Nanobody Design Against a Salmonella Large Repetitive Protein

Target, from the large repetitive protein of Salmonella enterica: MPKNVVISEDGASISGTAEPGSAITIATPDGTPLGSGKADGEGHFTLPLVPAQTNGEQVTVTATDSANNVSPPTTAQAPRYHRPG

Starting nanobody, numbered sequentially along the chain: QVQLQESGGGLVQAGGSLRLSCAASGRTSNTFAMGWFRQAPGTEREFVAAIFLLGDPTYYADSVKGRFTISIDKAKNTVYLQMNSLKPEDTAVYYCAAHETDEGGELYIYWGQGTQVTVSS

The predicted pose of the binder on its target:
């Protein structure tokens, strides 16, 4: 299960930990794909979110291991970007 | 860039089933997920289902969970949507989507031309 899932302050990346080598999927709560990658050998992942998620959106992250077991999702909330004036 | 061709739409009675296909061709190396969206006249295009290519997890809109099943044949670069227990509210144009990232990580969605599904009561 992904843990410590955080969207960066600029909304441009998402990071966390999961089982090493697992496949990381990132989607909106309704399931729209936002990104995909793998956790490294220490279980860390940092993946881009482009376009950046800046309106307080919730994002779900799951990890799929080599035996195709899909974890329960972990939710993170995007920052609300305030445009400088 | 990826090119998408949908097929399988048509007219069906409520309670019936249809299977949609979406064949992907051209350059597919940047595709990380494929899926389906739908749009009825006068509405916004809405998410239906997706499958990620790394590990094959699937996602469904709440309105279709338990009735629709997405699957992929990676050897054919073809995604399927099995639609069971169809309702008139499922009537829409169904669009295949390929979700890609470029080398800079920018997300693109490529769309097929759409296939009409009409569910009569």
């Amino acid at each position: 299960m992904p843990k410590n899932v955080v969207i960066s302050e600029d909304g441009a990346s998402i990071s966390g930990t999961a089982e090493p080598g697992s496949a990381i999927t990132i989607a909106t709560p309704d399931g729209t794909p936002l990104g995909s990658g793998k956790a490294d050998g220490e279980g860390h992942f940092t993946l881009p979110l482009v376009p950046a998620q800046t309106n307080g959106e919730q994002v779900t992250v799951t990890a799929t291991d080599s035996a195709n077991n899909v974890s329960p999702p972990t939710t993170a909330q995007a920052p609300r970007y305030h445009r400088p004036g | 860039q990826v090119q998408l061709q949908e097929s399988g739409g048509g007219l069906v009675q409520a309670g019936g089933s249809l299977r949609l296909s979406c064949a992907a061709s051209g350059r597919t190396s940047n595709t990380f997920a494929m899926g389906w969206f739908r749009q009825a006249p006068g509405t916004e295009r809405e998410f239906v289902a997706a499958i990620f290519l790394l590990g094959d997890p699937t996602y469904y809109a709440d309105s279709v969970k338990g009735r629709f099943t997405i699957s992929i044949d990676k050897a054919k670069n073809t995604v399927y949507l099995q639609m069971n227990s169809l309702k008139p509210e499922d009537t829409a144009v169904y669009y295949c989507a390929a979700h890609e990232t470029d080398e800079g990580g920018e997300l693109y969605i490529y769309w097929g031309q759409g296939t009409q599904v009409t569910v009569s009561s």

All structures and binding effects described here were predicted by computation, and none was measured.

1. F52Y underperformed the starting design in silico. The binder's Phe52, in CDR2, had rested against target Thr25 and Pro33. With a hydroxyl added to that ring, the mutant could not be placed reliably on the target, leaving no new contacts to explain the loss. The starting design remained the incumbent.

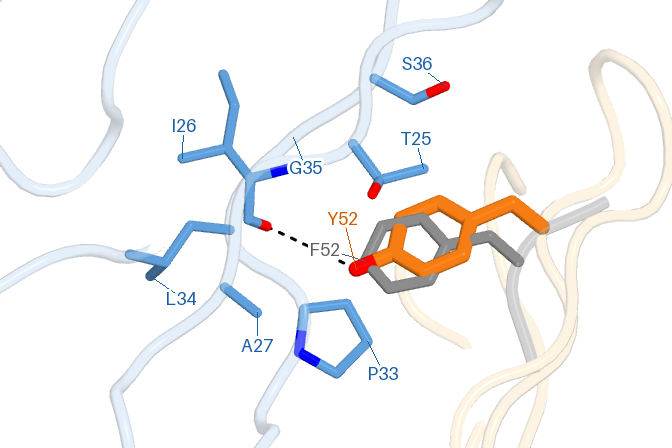
F52Y, with the old side chain in gray, the new one in orange, and target residues, including Thr25 and Pro33, in blue. Here and below, any dashes link polar atoms that lie close in one sampled model; a bond that most other predictions lack is treated as absent in the text.

2. F32L with G105M was predicted to bind more weakly. In CDR1, Phe32 had lain along target Pro33, Leu34, Gly35 and Ser36, whereas Gly105 in CDR3 had only grazed target Pro48 and Val50. No dependable complex emerged. Leucine may have covered that stretch less well than a flat ring, although either change could have been responsible.

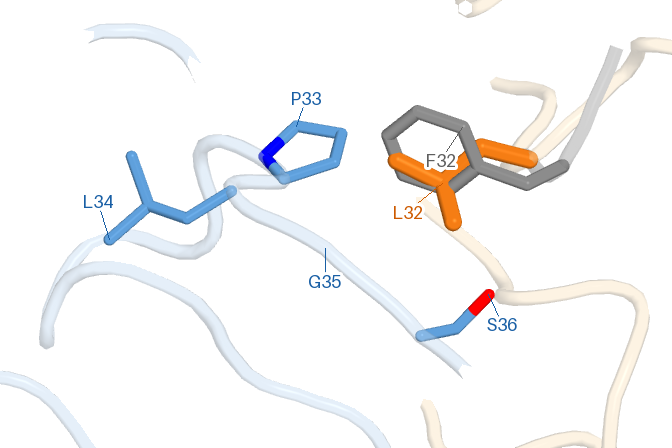
F32L beside target Pro33, Leu34, Gly35 and Ser36.

3. T101Y and L107A, both in CDR3, were together predicted to boost binding. Binder Thr101 had made no stable contact, but tyrosine hydrogen-bonded to the backbone of target Ser36 and Pro48 and leaned against Pro48 and Val50. Binder Ala107 touched target Val50 but lacked the backbone hydrogen bond Leu107 had made there. Binder Phe32 also lost target Pro33, and binder Glu106 lost Val50. The tyrosine's reach plausibly outweighed these losses, though neither change was isolated. Both passed into the new incumbent.

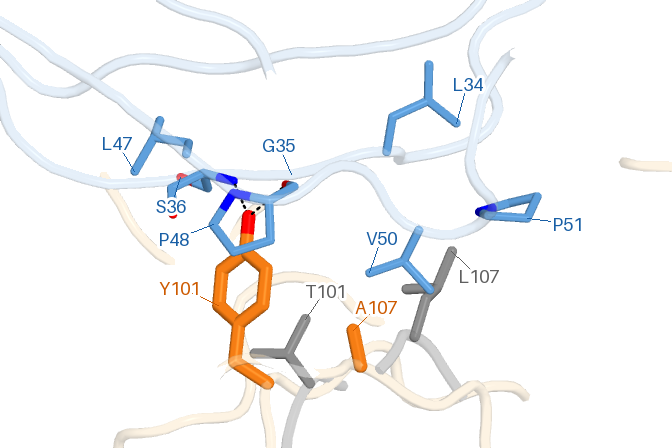
T101Y and L107A near target Ser36, Pro48 and Val50.

4. A50I with Y101W underperformed the incumbent by a wide margin in silico. Ala50, in CDR2, had sat against target Pro33, and the mutant had no trustworthy placement. Branched isoleucine may have crowded that proline, or tryptophan may have been too broad for the tyrosine's place beside target Ser36 and Pro48.

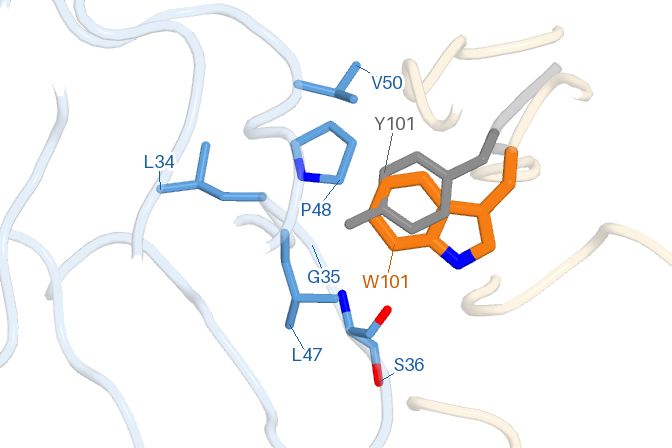
Y101W, laid onto the earlier design's pose, near target Ser36, Pro48 and Val50.

5. D56G, in CDR2, was predicted to bind more tightly. Binder Asp56 had lacked a lasting contact, whereas the backbone of Gly56 hydrogen-bonded to target Thr64. The neighboring binder Pro57 exchanged target Thr25 for Thr62 and Val70. Glycine allows backbone angles that other residues disfavor, so it may have let the loop settle against this target strand. The change was kept.

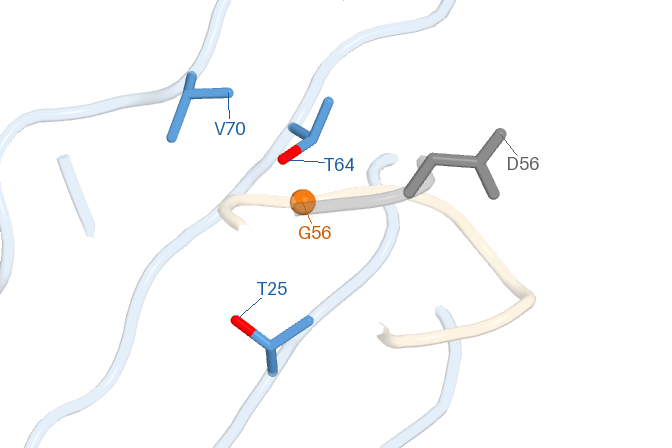
D56G near target Thr25, Thr64 and Val70, with the earlier binder laid onto the mutant's pose.

6. Y101E was predicted to diminish binding sharply, and its position on the target was uncertain. The binder's tyrosine had offered a ring to target Pro48 and hydrogen bonds to the backbone of Ser36 and Pro48. Glutamate has less nonpolar surface, and its carboxylate cannot donate hydrogen bonds, which probably made it a poor neighbor for backbone carbonyls.

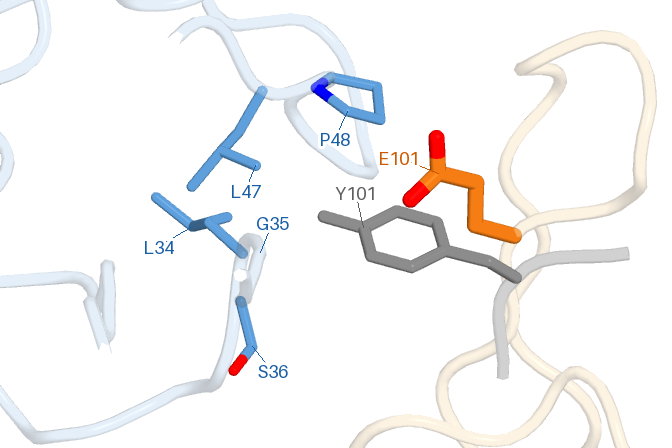
Y101E beside target Ser36, Leu47 and Pro48.

7. F52Y, now made on the current incumbent, greatly underperformed it in silico. Binder Tyr52 kept the phenylalanine's contacts with target Thr25, Pro33 and Ser36 and added a hydrogen bond to the backbone of Ile26. Binder Leu54 gained target Ala23 and binder Ile109 gained Val50, but binder Pro57 lost Thr62 and Val70. Accommodating the hydroxyl may have displaced CDR2, costing more than the new bond returned.

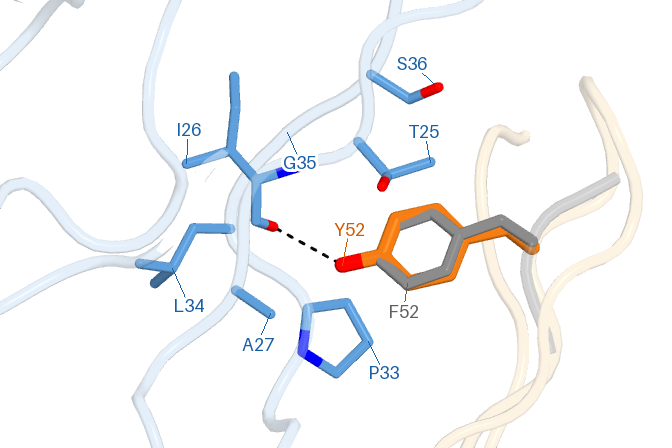
F52Y among target Thr25, Ile26, Pro33 and Ser36.

8. F32L alone was predicted to bind far more weakly. Binder Phe32 had covered target Leu34, Gly35 and Ser36, and the leucine mutant found no reliable fit. This isolated one change from mutant 2. A glycine leaves a strand's backbone exposed, and an aromatic face probably suited that flat surface better than a branched chain.

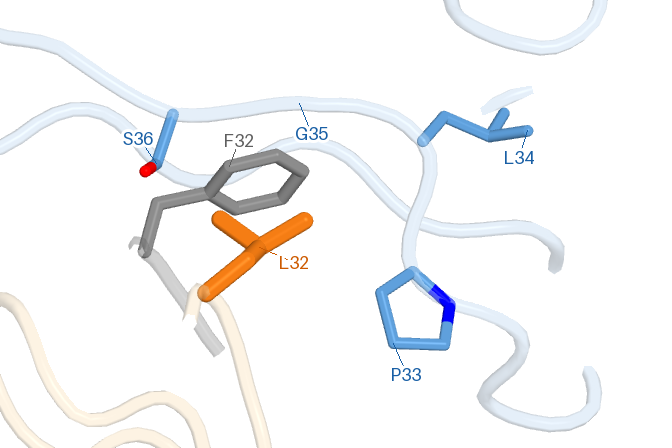
F32L alongside the target stretch from Pro33 to Ser36.

9. F52P with Y101M underperformed severely in silico and yielded no credible complex. The binder gave up both the ring against target Thr25, Pro33 and Ser36 and the tyrosine bonded to the target backbone. Proline could also have distorted CDR2, while methionine has no donor group at its tip. Their shares of the loss could not be separated.

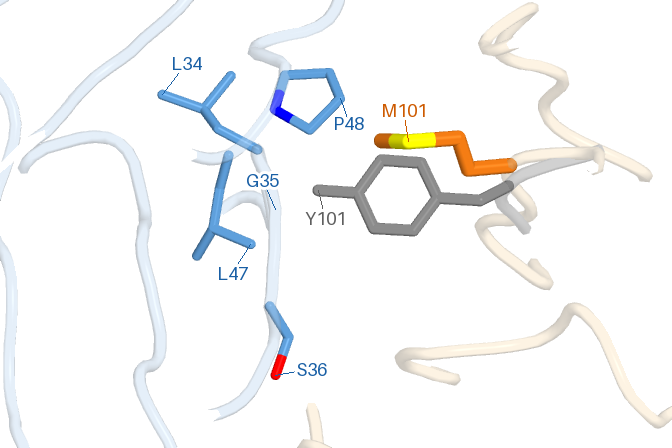
Y101M, laid onto the earlier design's pose, near target Ser36 and Pro48.

10. F52L and Y59T, both in CDR2, were predicted to diminish binding greatly. Binder Phe52 had met target Thr25, Pro33 and Ser36, and binder Tyr59 had lain against target Ala27 and Gly31. The mutant's placement was unresolved. Trading both rings for smaller side chains probably left this patch poorly covered.

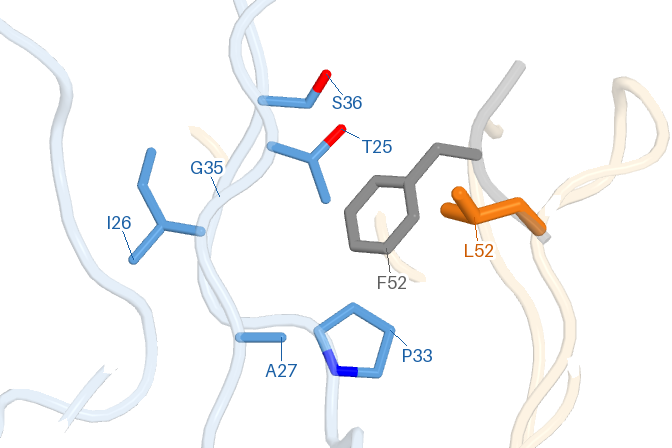
F52L near target Thr25, Pro33 and Ser36.

11. L54D, in CDR2, was predicted to bind much more weakly. Binder Leu54 had pressed against target Gly37 and Lys38, but aspartate merely brushed Ala23 and formed no salt bridge with the lysine. New contacts from binder Tyr101 to target Gly35 and Ser36 did not compensate. The site apparently favored nonpolar bulk, which can lie along a lysine's hydrocarbon stem, over an opposite charge.

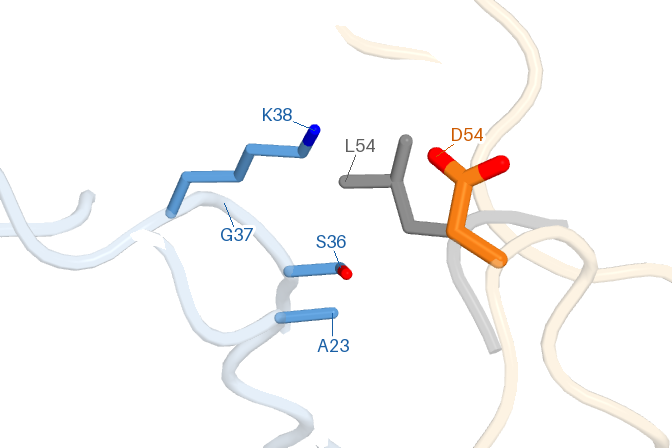
L54D beside target Ala23, Gly37 and Lys38.

12. Y101W with A107L heavily underperformed the incumbent in silico, with no convincing arrangement on the target. Binder Tyr101 had bonded to the backbone of target Ser36 and Pro48, and binder Ala107 had touched Val50. Both replacements added bulk, perhaps too much for this corner. As in mutant 4, a second change obscured tryptophan's own effect.

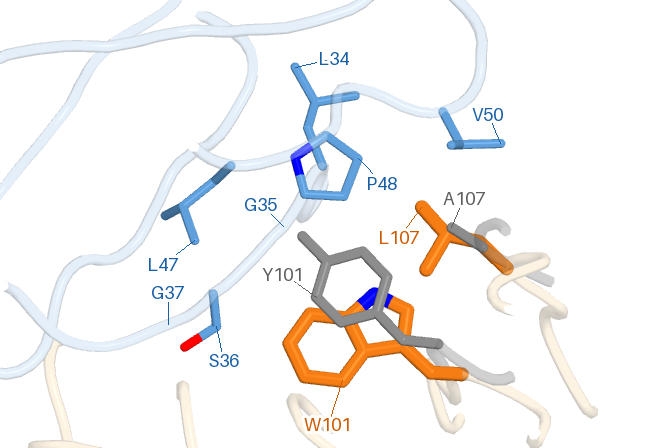
Y101W and A107L near target Ser36, Pro48 and Val50.

13. Y101L with A107L was predicted to bind far more weakly. Binder Leu107 maintained contact with target Val50, but binder Leu101 only skimmed Ser36, losing the tyrosine's hydrogen bonds and its contact with Pro48. Binder Leu54 also parted from target Lys38. Leucine seemed too short and nonpolar for position 101, although A107L may have contributed.

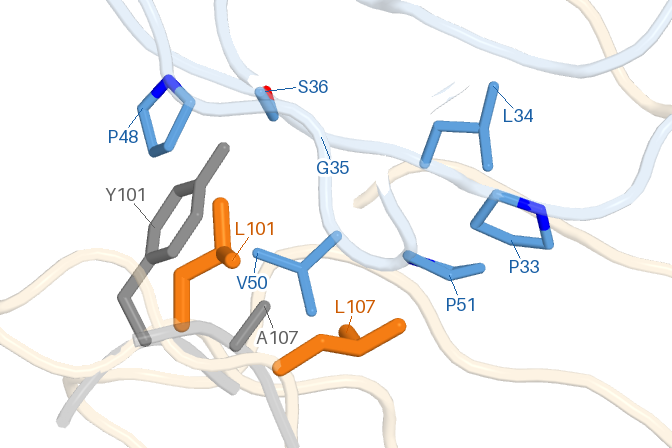
Y101L and A107L beside target Ser36, Pro48 and Val50.

14. L54R with G55H, adjacent in CDR2, was predicted to diminish binding steeply. Binder Leu54 had rested on target Gly37 and Lys38, while binder Gly55 had lightly touched Thr25 and Thr64. The mutant could not be positioned with confidence. Arginine may have been repelled by the lysine, or histidine may have strained a turn suited to glycine.

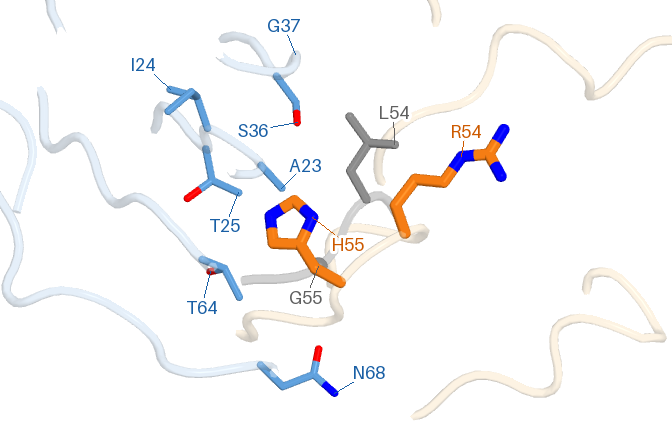
L54R and G55H, laid onto the earlier design's pose, near target Thr25, Gly37 and Thr64.

15. A50S with E100S outperformed the incumbent in silico. Ser50, in CDR2, preserved alanine's contact with target Pro33 and added a hydrogen bond to the backbone of Gly31, suggesting room for a small polar group. Position 100, in CDR3, had no persistent target contact before or after, though removing its charge could have mattered indirectly. Neither change could be credited alone, and both were carried forward.

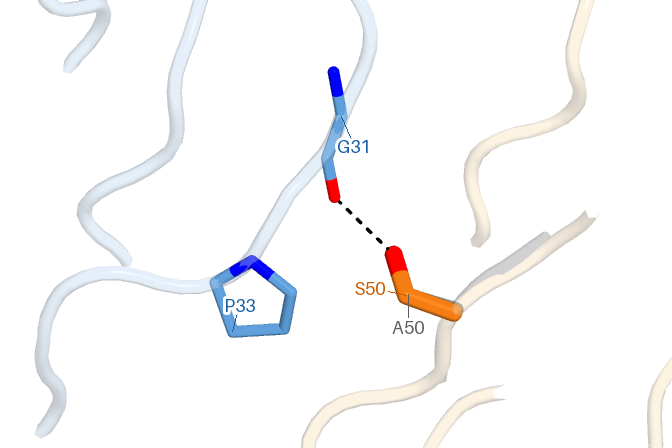
A50S beside target Gly31 and Pro33.

16. G56F with Y59F was predicted to bind much more weakly. Binder Phe59 retained the tyrosine's contacts with target Ala27 and Gly31. Binder Gly56 had by now made only glancing contact with target Thr25, Thr64 and Val70, and Phe56 just grazed Thr64. Binder Pro57 slipped from target Thr62 and Val70 back to Thr25, while binder Leu54 lost Lys38 and binder Ile109 gained Val50. The reversal of the proline's shift in mutant 5 suggested a cost to losing glycine, without clearing Y59F.

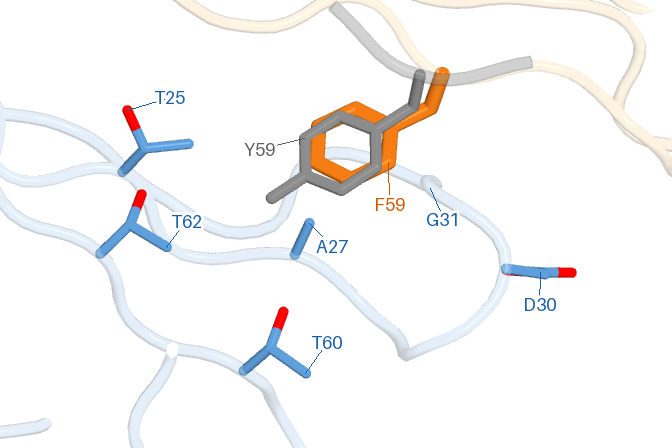
Y59F near target Thr25, Ala27, Gly31 and Thr62.

17. Y101R roughly matched the incumbent in silico and was not kept. Arginine lay against target Val50 in place of the tyrosine's hydrogen bonds and Pro48 contact. Binder Phe32 regained target Pro33, and binder Leu54 lost Lys38. Those hydrogen bonds thus appeared replaceable when a long side chain found other contacts nearby.

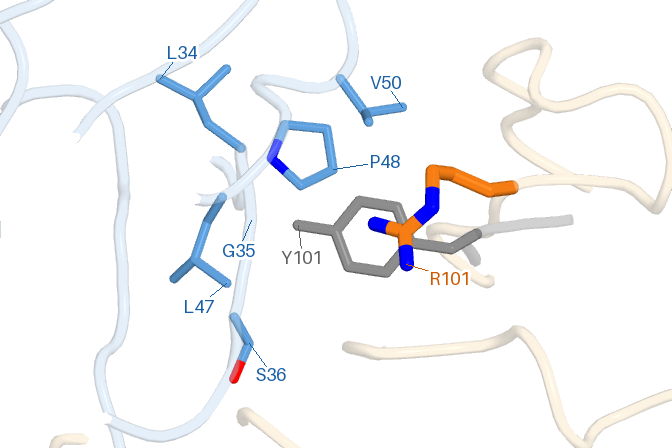
Y101R beside target Ser36, Pro48 and Val50.

18. G105H, in CDR3, was predicted to boost binding and was kept. Binder Gly105 had faintly touched target Pro48, and histidine made no sustained contact of its own. Elsewhere, binder Phe32 gained target Pro33 and binder Tyr101 gained Gly35. Direct contacts did not explain the gain, which may have come from a change in loop shape.

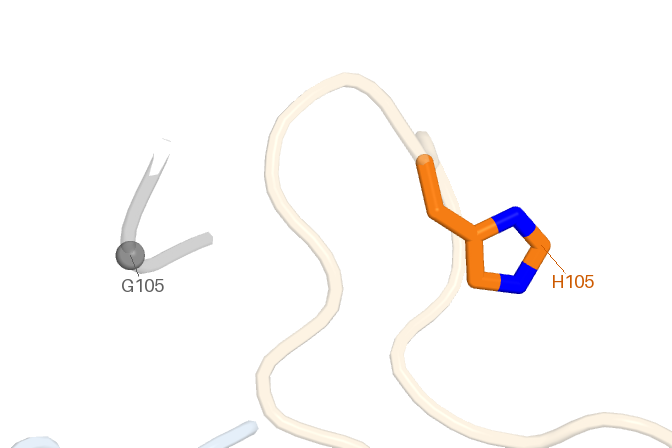
G105H, with the earlier binder laid onto the mutant's pose and no target residue near enough to draw.

The best design overall carried A50S, D56G, E100S, T101Y, G105H and L107A. It far outperformed the starting nanobody in silico, and its interface was predicted with confidence.

Final sequence: QVQLQESGGGLVQAGGSLRLSCAASGRTSNTFAMGWFRQAPGTEREFVASIFLLGGPTYYADSVKGRFTISIDKAKNTVYLQMNSLKPEDTAVYYCAAHSYDEGHEAYIYWGQGTQVTVSS

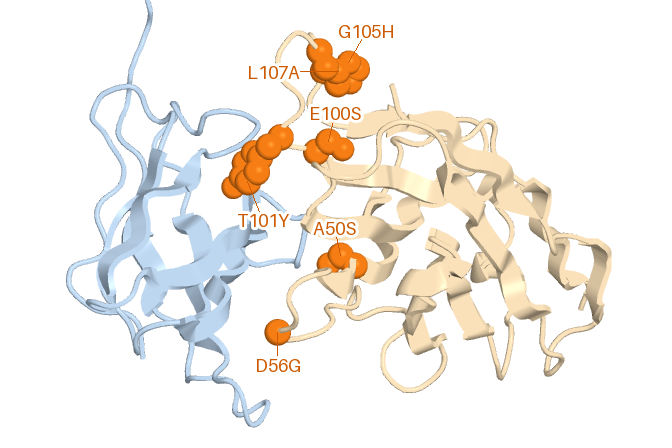
The whole final complex, with the target in pale blue, the binder in pale orange, and side chains that differ from the start as orange spheres.

The predictions favored a binder that covered the target from Asp30 to Lys38, largely with rings. Binder Phe32 and Phe52 were best left as phenylalanine, surrounding target Pro33 together with binder Ala33, Ser50 and His99. Framework Phe47 met target Asp30, Gly31 and Thr32, binder Tyr59 met Ala27 and Gly31, and the binder's nonpolar Leu54 met Gly37 and Lys38. Binder position 101 favored a long side chain with a donor tip that reached target Pro48 or Val50, with tyrosine and arginine about equal. Nearby, binder Tyr108 covered target Val50 and Pro51.

Around these contacts, the predictions favored small residues in the binder: glycine at 56, which appeared to let Pro57 reach target Thr62 and Val70, and, within paired changes, serine at 50 and 100 and alanine at 107. Histidine at 105 seemed to help indirectly. They disfavored leucine at 32, tyrosine at 52 and acidic residues at 54 or 101. On the weaker evidence of paired changes, they also disfavored bulk at 50, 55, 56 or 107, loss of the ring at 52 or 59, arginine at 54, and tryptophan, methionine or leucine at 101.